# Mutating an antibody against a bacterial cupin domain

The surface this antibody Fv covers on its target, a bacterial cupin domain, is a patch of strands and loops where small hydrophobic side chains lie among histidines and acidic residues. Every structure and every change in binding described here comes from computation, not measurement.

Target sequence: MAQAKATRLIDDARVLVTRFDFGPGDETGHHVHALPYVIVPLTDGLLRIADDTGTISETALQMGVPYSRPAGVSHNVINGADAPLSFMEIEIKT

Starting design: VH: QVQLVQSGAEVKKPGASVKVSCKAFGYTFTYYTIHWVRQAPGQGLEWVGWIVPLSGKTRYAQKFQGRVTMTRDTSISTAYMELSRLRSDDTAVYYCARSERPQFRDLDSWGQGTMVTVSS VL: DIQMTQSPSSVSASVGDRVTIACQASQYIYNNLNWYQQRPGKAPQLLIYAADNLQSGVPSRFSGSGSGTDFTLTINSLQPEDFATYYCQQGYSRSLTFGGGTKLEIK

This is the structural model for those sequences.
């Protein structure tokens, strides 16, 4: 179990784009999003997400099927599957 | 060039409230989280909480839950921290700080601090 | 909350010395450990983020190392301006916590 690898790919006037790569059981650590964002899965997979209260939820990822979250989301994101997992995070500067 | 400029020192009696302001310069205020950290005289640093300027969402340290309120006014790039029902052990310098990197939550820019003295 | 323990609480050293300061977390925090310098009467300033990354504008005589629970700040060839208090801080959990500080004094 290690920390997810974050690679900043774009930082311009409109967006921040970061690729996250997780081995099995890897996690981001707790963080808060200052900006709204879009997640674009690069693999199928399962996220285990711990919120501010410690409650764990699960989200299935389908490669290429994106979703969005608002500014202010605060959580720890964990690879809940036995396989590598990756996604793009696109933060929207407004 | 990033700068956080805080309001001036305050002297308060027990039971009162104080509201400290923190004006941001040199960057886009809504792109980064603002944290508040305090330091009692001769003591270490204690995290109070954070605010997300874009959404107004907050998180407070458990110790301050129910007594602290963090707000902001994005039109003037200013964050606020209000602490109520003040006690003598709330005497401290209160800092605002910007967090540049969400993943590490390092506090890369700090205001100059606001001394709040609570005395009877 | 994650407890952050710094040692020593104070250290006396001379200009030109090499000093190490330790920080220990009560649980595994990966590399989510930041270091700050605070000169008397001033706000803290970020020195190192993510255990070993030097913040822009910080002299190269400062370095950080460690991961997991045990972290070290090293100052090579102390300068007069380095006599200050140093704090570690974890950014892994829901709340931020700081070490108790290490005061570096002139011998």
């Amino acid at each position: 179990m290690a920390q997810a690898k974050a690679t900043r790919l774009i930082d311009d006037a409109r967006v921040l784009v970061t690729r996250f790569d997780f081995g099995p059981g890897d996690e981001t650590g707790h963080h808060v999003h200052a900006l709204p964002y879009v997640i674009v899965p690069l693999t199928d997979g399962l996220l285990r997400i711990a919120d501010d209260t410690g409650t764990i939820s699960e989200t299935a990822l389908q490669m290429g099927v994106p979703y969005s979250r608002p500014a202010g989301v605060s959580h720890n994101v964990i690879n809940g599957a036995d396989a590598p997992l990756s996604f793009m995070e696109i933060e929207i500067k407004t | 060039q990033v700068q956080l400029v805080q309001s001036g020192a305050e002297v308060k009696k027990p039971g009162a409230s104080v509201k400290v302001s923190c004006k941001a310069f040199g960057y886009t205020f809504t792109y980064y989280t603002i944290h508040w950290v305090r330091q009692a005289p001769g003591q270490g640093l204690e995290w109070v909480g954070w605010i997300v300027p874009l959404s107004g969402k907050t998180r407070y340290a458990q110790k301050f839950q129910g007594r602290v309120t963090m707000t902001r006014d994005t039109s003037i790039s200013t964050a606020y921290m209000e602490l109520s029902r003040l006690r003598s052990d709330d005497t401290a310098v209160y800092y605002c700080a910007r967090s540049e990197r969400p993943q590490f939550r390092d506090l890369d820019s700090w205001g100059q601090g606001t001394m709040v003295t609570v005395s009877s | 909350d994650i407890q952050m323990t710094q040692s020593p609480s104070s250290v006396s050293a001379s200009v030109g010395d090499r000093v190490t300061i330790a920080c220990q977390a009560s649980q595994y925090i990966y590399n989510n450990l930041n270091w700050y310098q605070q000169r008397p009467g001033k706000a803290p300033q970020l020195l190192i983020y993510a255990a070993d990354n030097l913040q822009s504008g910080v002299p190269s005589r400062f370095s950080g190392s460690g991961s997991g629970t045990d972290f070290t700040l090293t100052i090579n060839s102390l300068q007069p301006e380095d006599f200050a208090t140093y704090y570690c801080q974890q950014g892994y959990s829901r709340s931020l916590t700081f070490g108790g500080g290490t005061k570096l004094e002139i011998k």

Numbering is sequential along each chain. Antibody residues are labelled heavy or light.

Initially, heavy T33, W50 and V52 cover the target around V32, A34 and G72. Light Y30 and Y92 hydrogen-bond to target E27, while heavy R59 and light R94 meet target D52.

## Round 1: heavy W to M at position 50 and R to N at position 105

Against the target, this pair makes for a worse predicted binder. Heavy W50 in CDR-H2 rests on target V32 and S74, and heavy R105 in CDR-H3 hydrogen-bonds to the backbone of target H30. The smaller replacements may lose those contacts, but the variant cannot be placed reliably, and neither mutation is isolated.

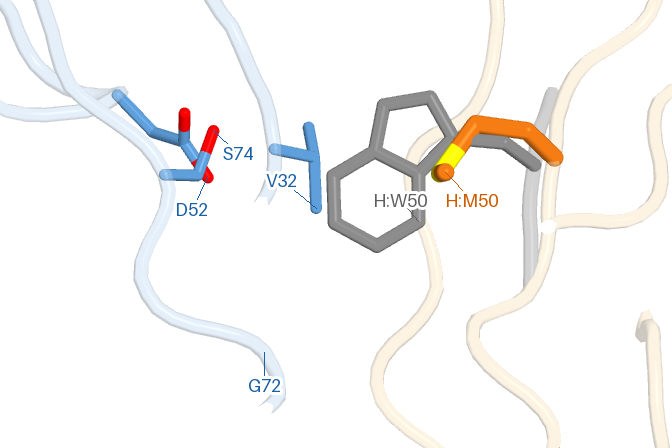
Heavy W to M at position 50, with the old side chain gray, the new one orange, and target residues including V32 and S74 blue. Here and below, any dashes link polar atoms that lie close in one sampled model; only those that persist from model to model count as bonds in the text.

## Round 2: heavy S to H at position 55

The histidine variant's engagement with the target likely fades sharply. Heavy S55 in CDR-H2 sits against target A71. No dependable complex emerges with histidine, whose ring may be too bulky here.

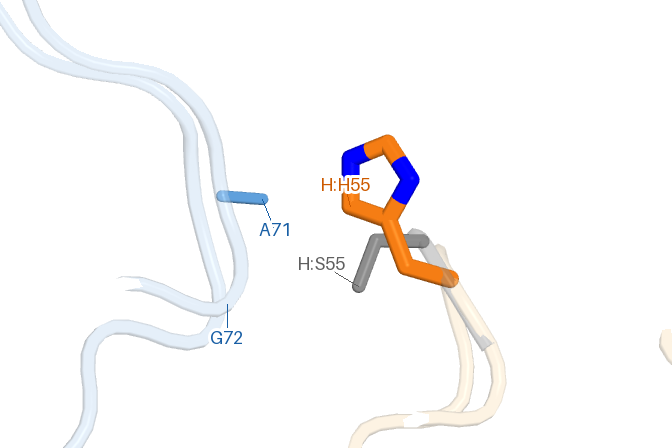
Heavy S to H at position 55, beside target A71 and G72.

## Round 3: heavy R to K at position 59, light Y to H at position 92 and R to T at position 94

This trio is worth a look, because it is predicted to impair binding severely. Heavy R59 forms a salt bridge with target D52. In CDR-L3, light Y92 hydrogen-bonds to target E27, and light R94 to the backbone of target D52. The new contacts are uncertain, but disturbing both acidic sites at once could explain the drop.

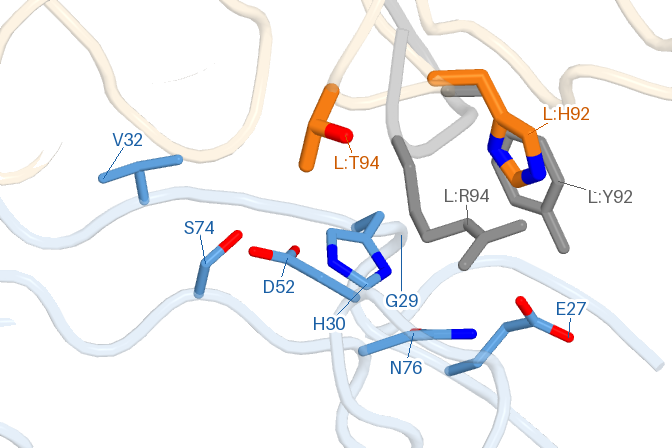
Light Y to H at position 92 and R to T at position 94, near target E27, H30 and D52.

## Round 4: heavy R to F at position 101, light R to S at position 94

These mutations are expected to weaken binding greatly. Heavy R101 has no consistent target contact, though it might support the shape of CDR-H3. Light R94 reaches target H30 and D52. Without a trustworthy model of the complex, the cause stays open.

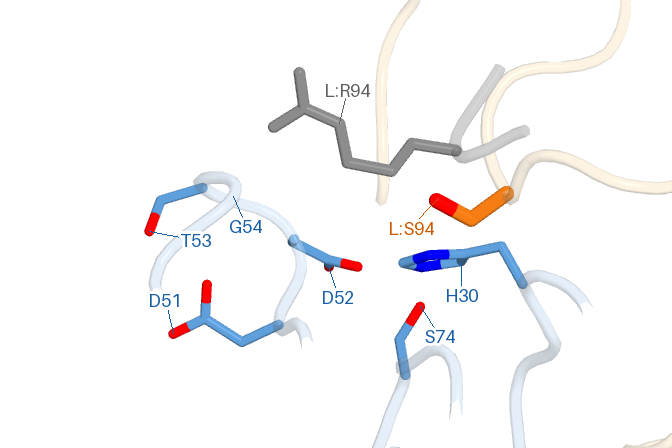
Light R to S at position 94, overlaid on the earlier design's pose, near target H30 and D52.

## Round 5: heavy P to G at position 102

A quick pass on this glycine: it seems to hurt predicted binding. Heavy P102 only grazes target H30, H31 and V32, and the variant's placement is unclear. Trading rigid proline for flexible glycine may loosen CDR-H3. The starting design remains the best design so far.

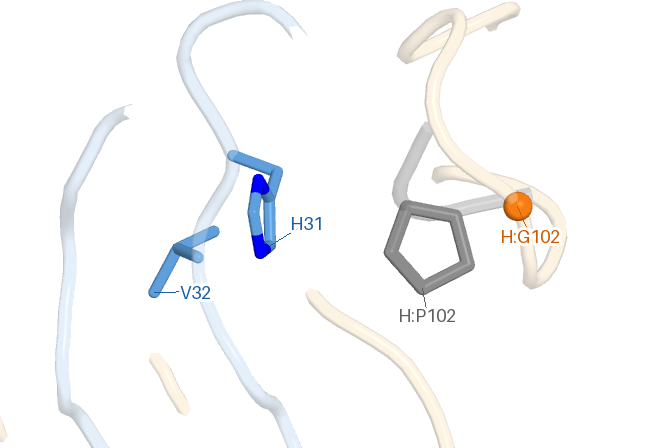
Heavy P to G at position 102, beside target H31 and V32.

## Round 6: heavy Q to Y at position 103

With tyrosine in place, the binder is predicted to outperform the best design so far. Heavy Q103 in CDR-H3 merely skims the surface. Tyrosine settles against target F20, T28 and H31 and hydrogen-bonds to target H31 and E89. A broad ring with a polar tip plausibly suits this partly aromatic, partly polar site, although light Y30 loses touch with target M1. The mutation is carried forward.

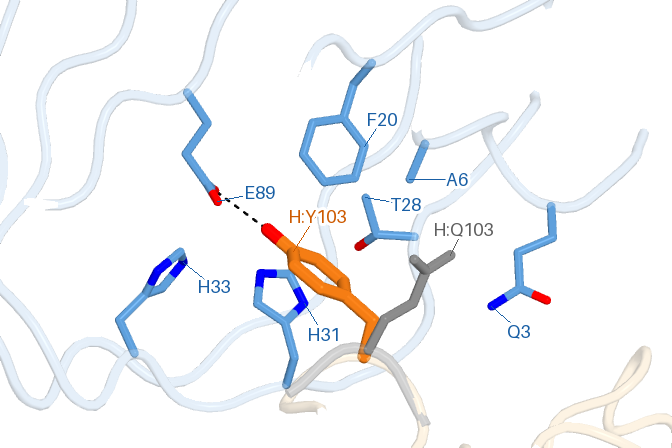
Heavy Q to Y at position 103, among target F20, T28, H31 and E89.

## Round 7: heavy S to V at position 55 and P to H at position 102, light R to K at position 94

Against the target, this combination makes for an essentially unchanged binder in the predictions. Heavy V55 and light K94 preserve the old contacts, while heavy H102 meets target H31 and hydrogen-bonds to target E89. Losses may offset this: heavy L54 leaves target P36 and A71, and heavy R59 loses a hydrogen bond to the backbone of target D52. The combination is not kept.

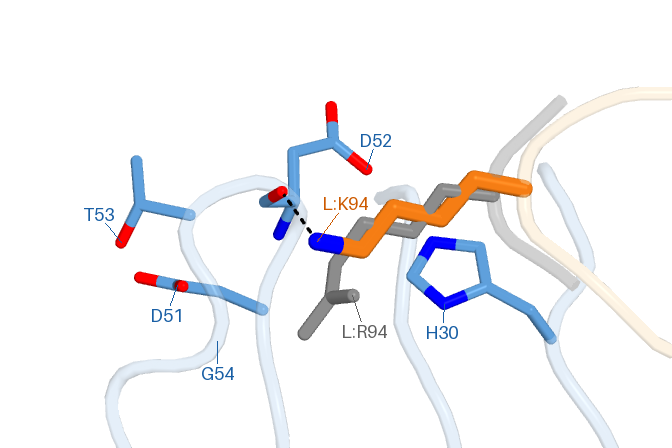
Light R to K at position 94, near target H30 and D52.

## Round 8: heavy V to S at position 52

The serine variant's engagement with the target likely falls steeply. Heavy V52 in CDR-H2 nestles against target A34 and G72. Serine yields no convincing bound arrangement, suggesting that this patch needs nonpolar cover that a small hydroxyl side chain cannot supply.

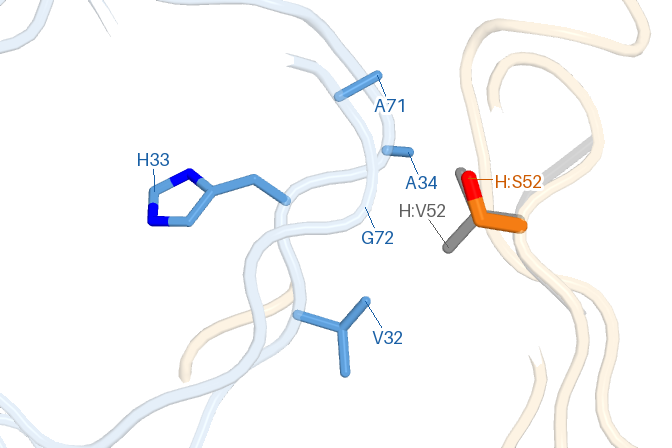
Heavy V to S at position 52, facing target A34 and G72.

## Round 9: heavy Y to K at position 31

This lysine deserves a look, because it impairs predicted binding. Heavy Y31 in CDR-H1 lies along target K93. Lysine keeps that contact but brings positive charges together, so repulsion is a likely cause. Heavy R59 also loses its hydrogen bond to the backbone of target D52.

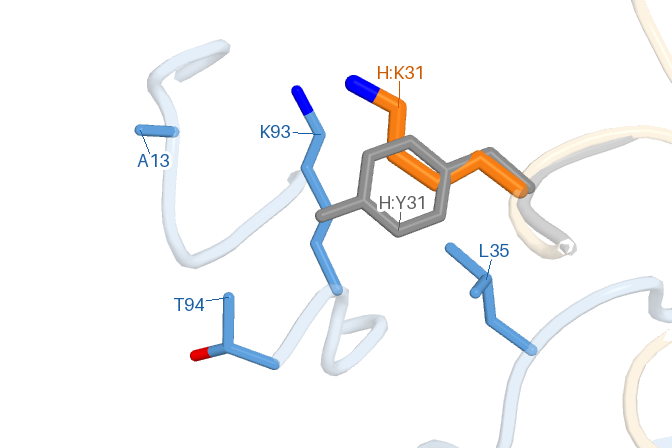
Heavy Y to K at position 31, near target L35 and K93.

## Round 10: heavy T to V at position 33, S to V at position 55 and P to H at position 102

Together these mutations are expected to improve binding. In CDR-H1, heavy V33 keeps threonine's contact with target V32 and adds target A34. Heavy V55 stays on target A71, and heavy H102 leans on target H31. Elsewhere, light Y30 regains target M1, heavy L54 leaves target A71, and heavy Y103 loses its contact with target T28 and its hydrogen bond to target H31.

Swapping threonine's hydroxyl for a methyl plausibly suits the hydrophobic patch. Round 7 hints at this, but it also altered the light chain, so heavy V33 is not isolated. All three mutations are carried forward.

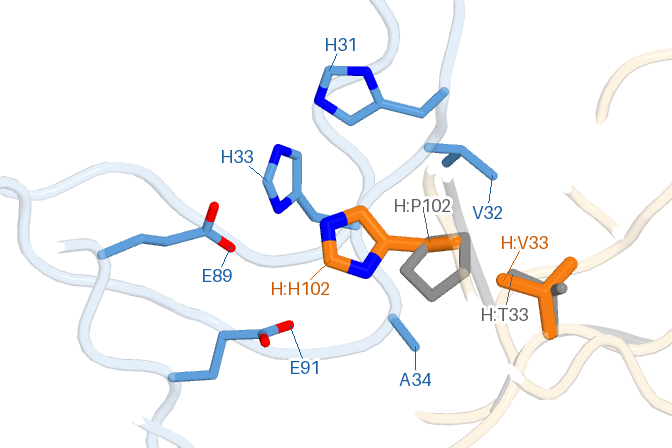
Heavy T to V at position 33 and P to H at position 102, near target H31, V32 and A34.

## Round 11: heavy Y to E at position 31 and R to K at position 105

A quick pass on this pair: it seems binding-neutral in the model. Heavy E31 still meets target K93 and adds target L35, while heavy K105 retains the hydrogen bond to the backbone of target H30. Heavy K57 gains a salt bridge with target D52, and heavy Y103 regains target T28. The contacts do not explain why no benefit follows, and neither mutation is kept.

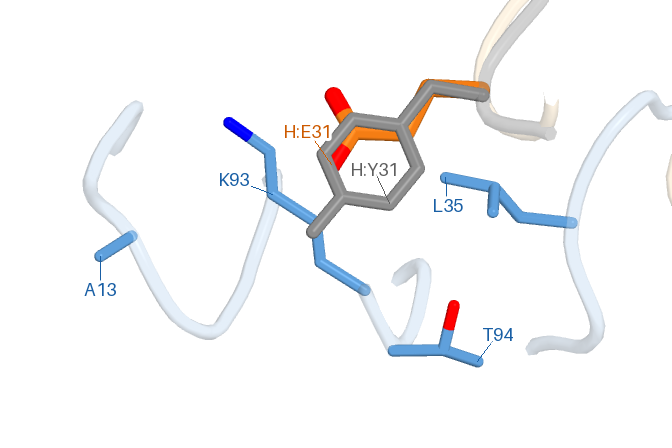
Heavy Y to E at position 31, near target L35 and K93.

## Round 12: heavy V to M at position 55

With methionine in place, the binder is predicted to underperform the best design so far. Valine contacts target A71, whereas methionine also extends to target G72, which heavy V52 no longer touches. The longer side chain may crowd its neighbour, outweighing a new salt bridge between heavy K57 and target D52.

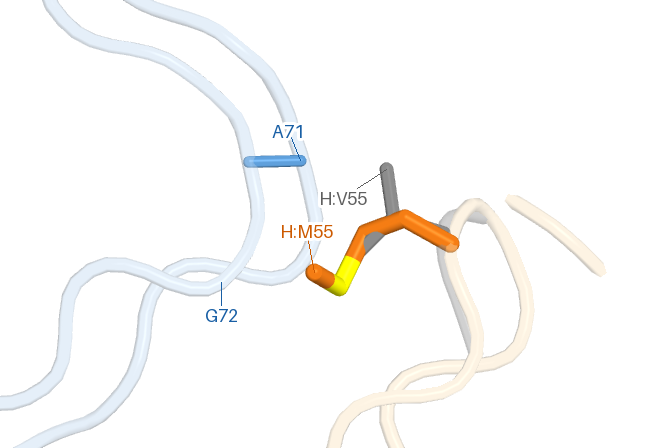
Heavy V to M at position 55, beside target A71 and G72.

## Round 13: light R to S at position 94

Against the target, serine makes for a binder of about the same predicted strength. It retains contact with target H30 but gives up arginine's hydrogen bonds to the backbone of target D52 and T53, which therefore look dispensable. This casts suspicion on heavy F101 in round 4, though the background differed. Arginine stays.

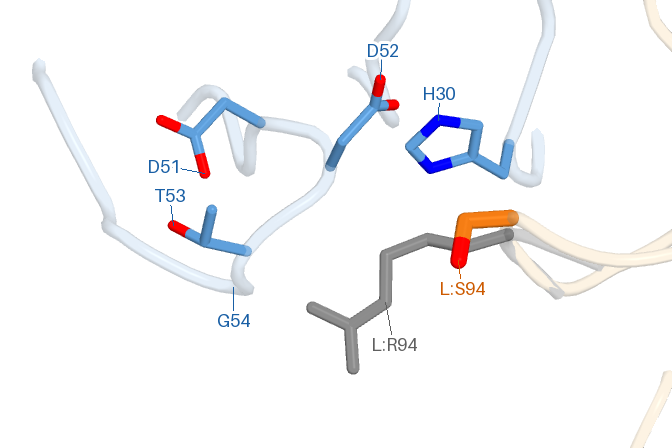
Light R to S at position 94, near target H30, D52 and T53.

## Round 14: heavy T to I at position 30 and V to M at position 33, light Y to R at position 30

This variant's engagement with the target likely fades dramatically. Heavy I30 remains peripheral, and heavy M33 still covers target V32 and A34. In CDR-L1, light R30 forms a salt bridge with target E27 but abandons tyrosine's contacts with target M1 and A2.

Heavy W50 also leaves target S74, light Y92 stops resting on target E27, and heavy R105 loses its hydrogen bond to target H30. Either methionine's bulk or the missing ring could be unsettling the interface.

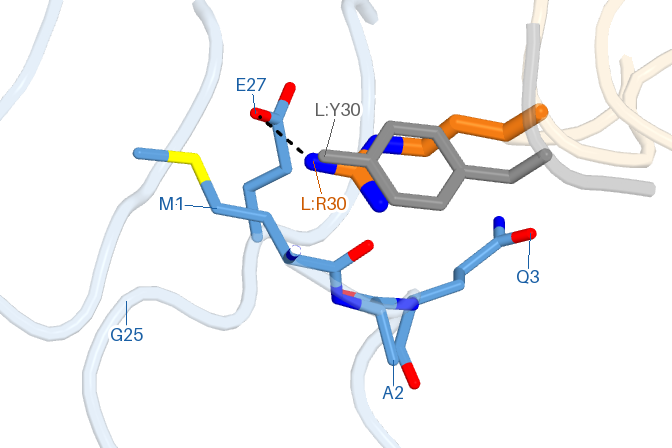
Light Y to R at position 30, near target M1, A2, Q3 and E27.

## Round 15: heavy L to Y at position 54, light S to P at position 93

This pair merits a look, because it greatly impairs computed binding. In CDR-H2, heavy Y54 extends leucine's contact with target L35 to target P36 and A71. Light P93, like serine, only brushes target H30, but heavy R105 loses its hydrogen bond to that residue. Contacts mostly increase, so they explain the drop poorly. Proline may strain CDR-L3.

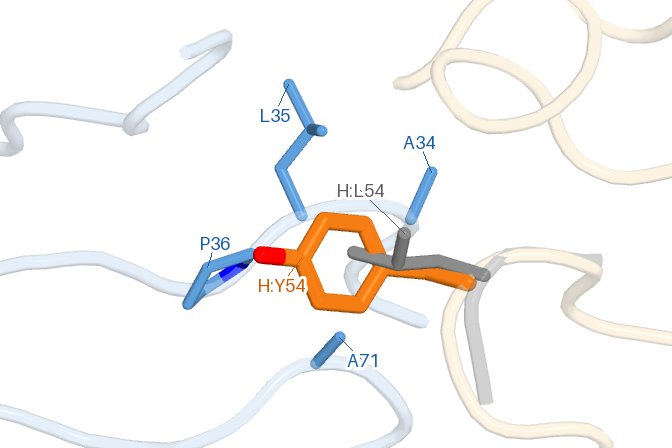
Heavy L to Y at position 54, beside target L35, P36 and A71.

## Round 16: heavy W to T at position 50 and V to S at position 52, light S to L at position 93

These mutations are expected to weaken binding severely. Heavy W50 and V52 cover target V32, S74, A34 and G72, while light S93 hardly reaches target H30. The variant has no reliable placement. Stripping hydrophobic bulk from CDR-H2 is a plausible cause, since heavy S52 alone is very costly in round 8.

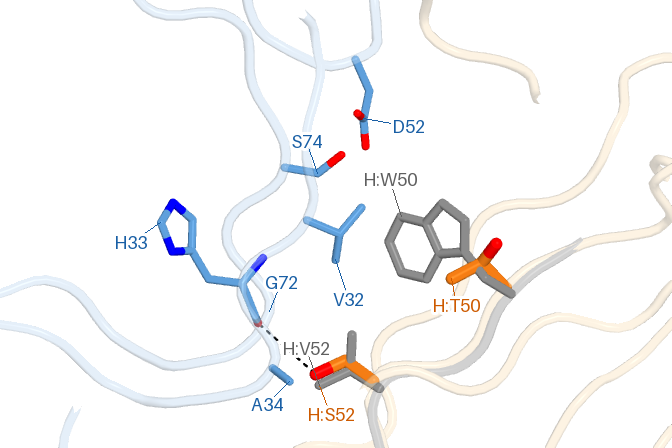
Heavy W to T at position 50 and V to S at position 52, facing target V32, A34, G72 and S74.

## Round 17: heavy L to Y at position 54, light S to G at position 93

A quick pass on this pairing: it seems neutral for predicted binding. Heavy Y54 again spans target L35, P36 and A71, now with a hydrogen bond to target T94, and light G93 stays at the fringe of target H30. Only light position 93 differs from round 15, which points to proline as the liability there. Neither mutation is kept.

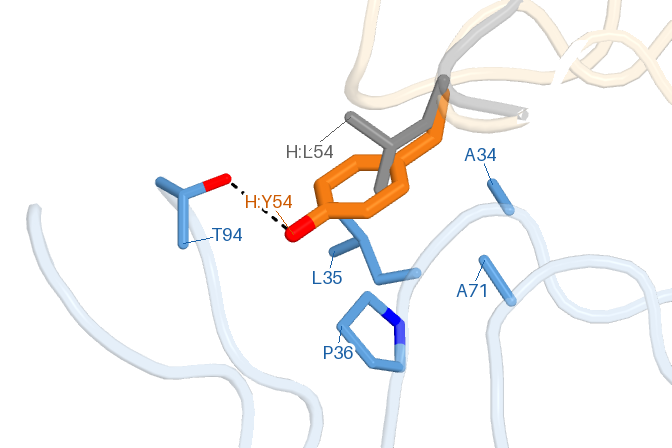
Heavy L to Y at position 54, near target L35, P36, A71 and T94.

## Round 18: heavy S to E at position 99 and H to S at position 102

With these CDR-H3 mutations in place, the binder is predicted to outperform the best design so far. Heavy E99 grazes target V32, where serine has no lasting contact. Heavy S102 exchanges histidine's contact with target H31 for a faint touch along target H30, H31 and V32. These contacts do not explain the gain, which might reflect loop shape. Both mutations are carried forward.

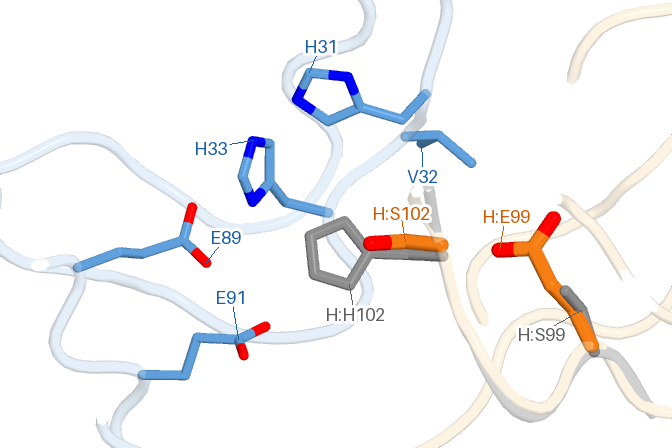
Heavy S to E at position 99 and H to S at position 102, near target H31, V32 and E89.

## The resulting design

The round 18 variant is the best overall, with far better predicted binding than the start. Its mutations are all in the heavy chain: T to V at position 33, S to V at position 55, S to E at position 99, P to S at position 102 and Q to Y at position 103.

Final design: VH: QVQLVQSGAEVKKPGASVKVSCKAFGYTFTYYVIHWVRQAPGQGLEWVGWIVPLVGKTRYAQKFQGRVTMTRDTSISTAYMELSRLRSDDTAVYYCAREERSYFRDLDSWGQGTMVTVSS VL: DIQMTQSPSSVSASVGDRVTIACQASQYIYNNLNWYQQRPGKAPQLLIYAADNLQSGVPSRFSGSGSGTDFTLTINSLQPEDFATYYCQQGYSRSLTFGGGTKLEIK

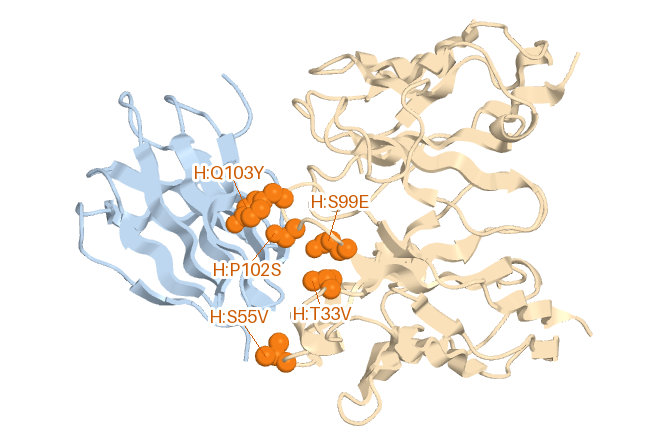
The whole final complex, with the target pale blue, the binder pale orange and side chains that differ from the start as orange spheres.

## What this target wants from a binder

The predictions favor a hydrophobic centre, with heavy V33, W50 and V52 covering target V32, A34, G72 and S74, and a compact residue at heavy position 55 beside target A71. They favor tyrosine at heavy position 103, where it can lie against target F20 and hydrogen-bond to target H31 and E89.

Around that centre, the favored designs keep light Y30 and Y92 on target E27 and heavy R59 paired with target D52, although none is tested alone. Heavy E99 and S102 help as a pair, and light position 94 tolerates a small side chain.

The predictions argue against serine at heavy position 52, histidine or methionine at heavy position 55, a positive charge facing target K93, glycine at heavy position 102 and proline at light position 93. Extra contacts alone do not reliably improve predicted binding.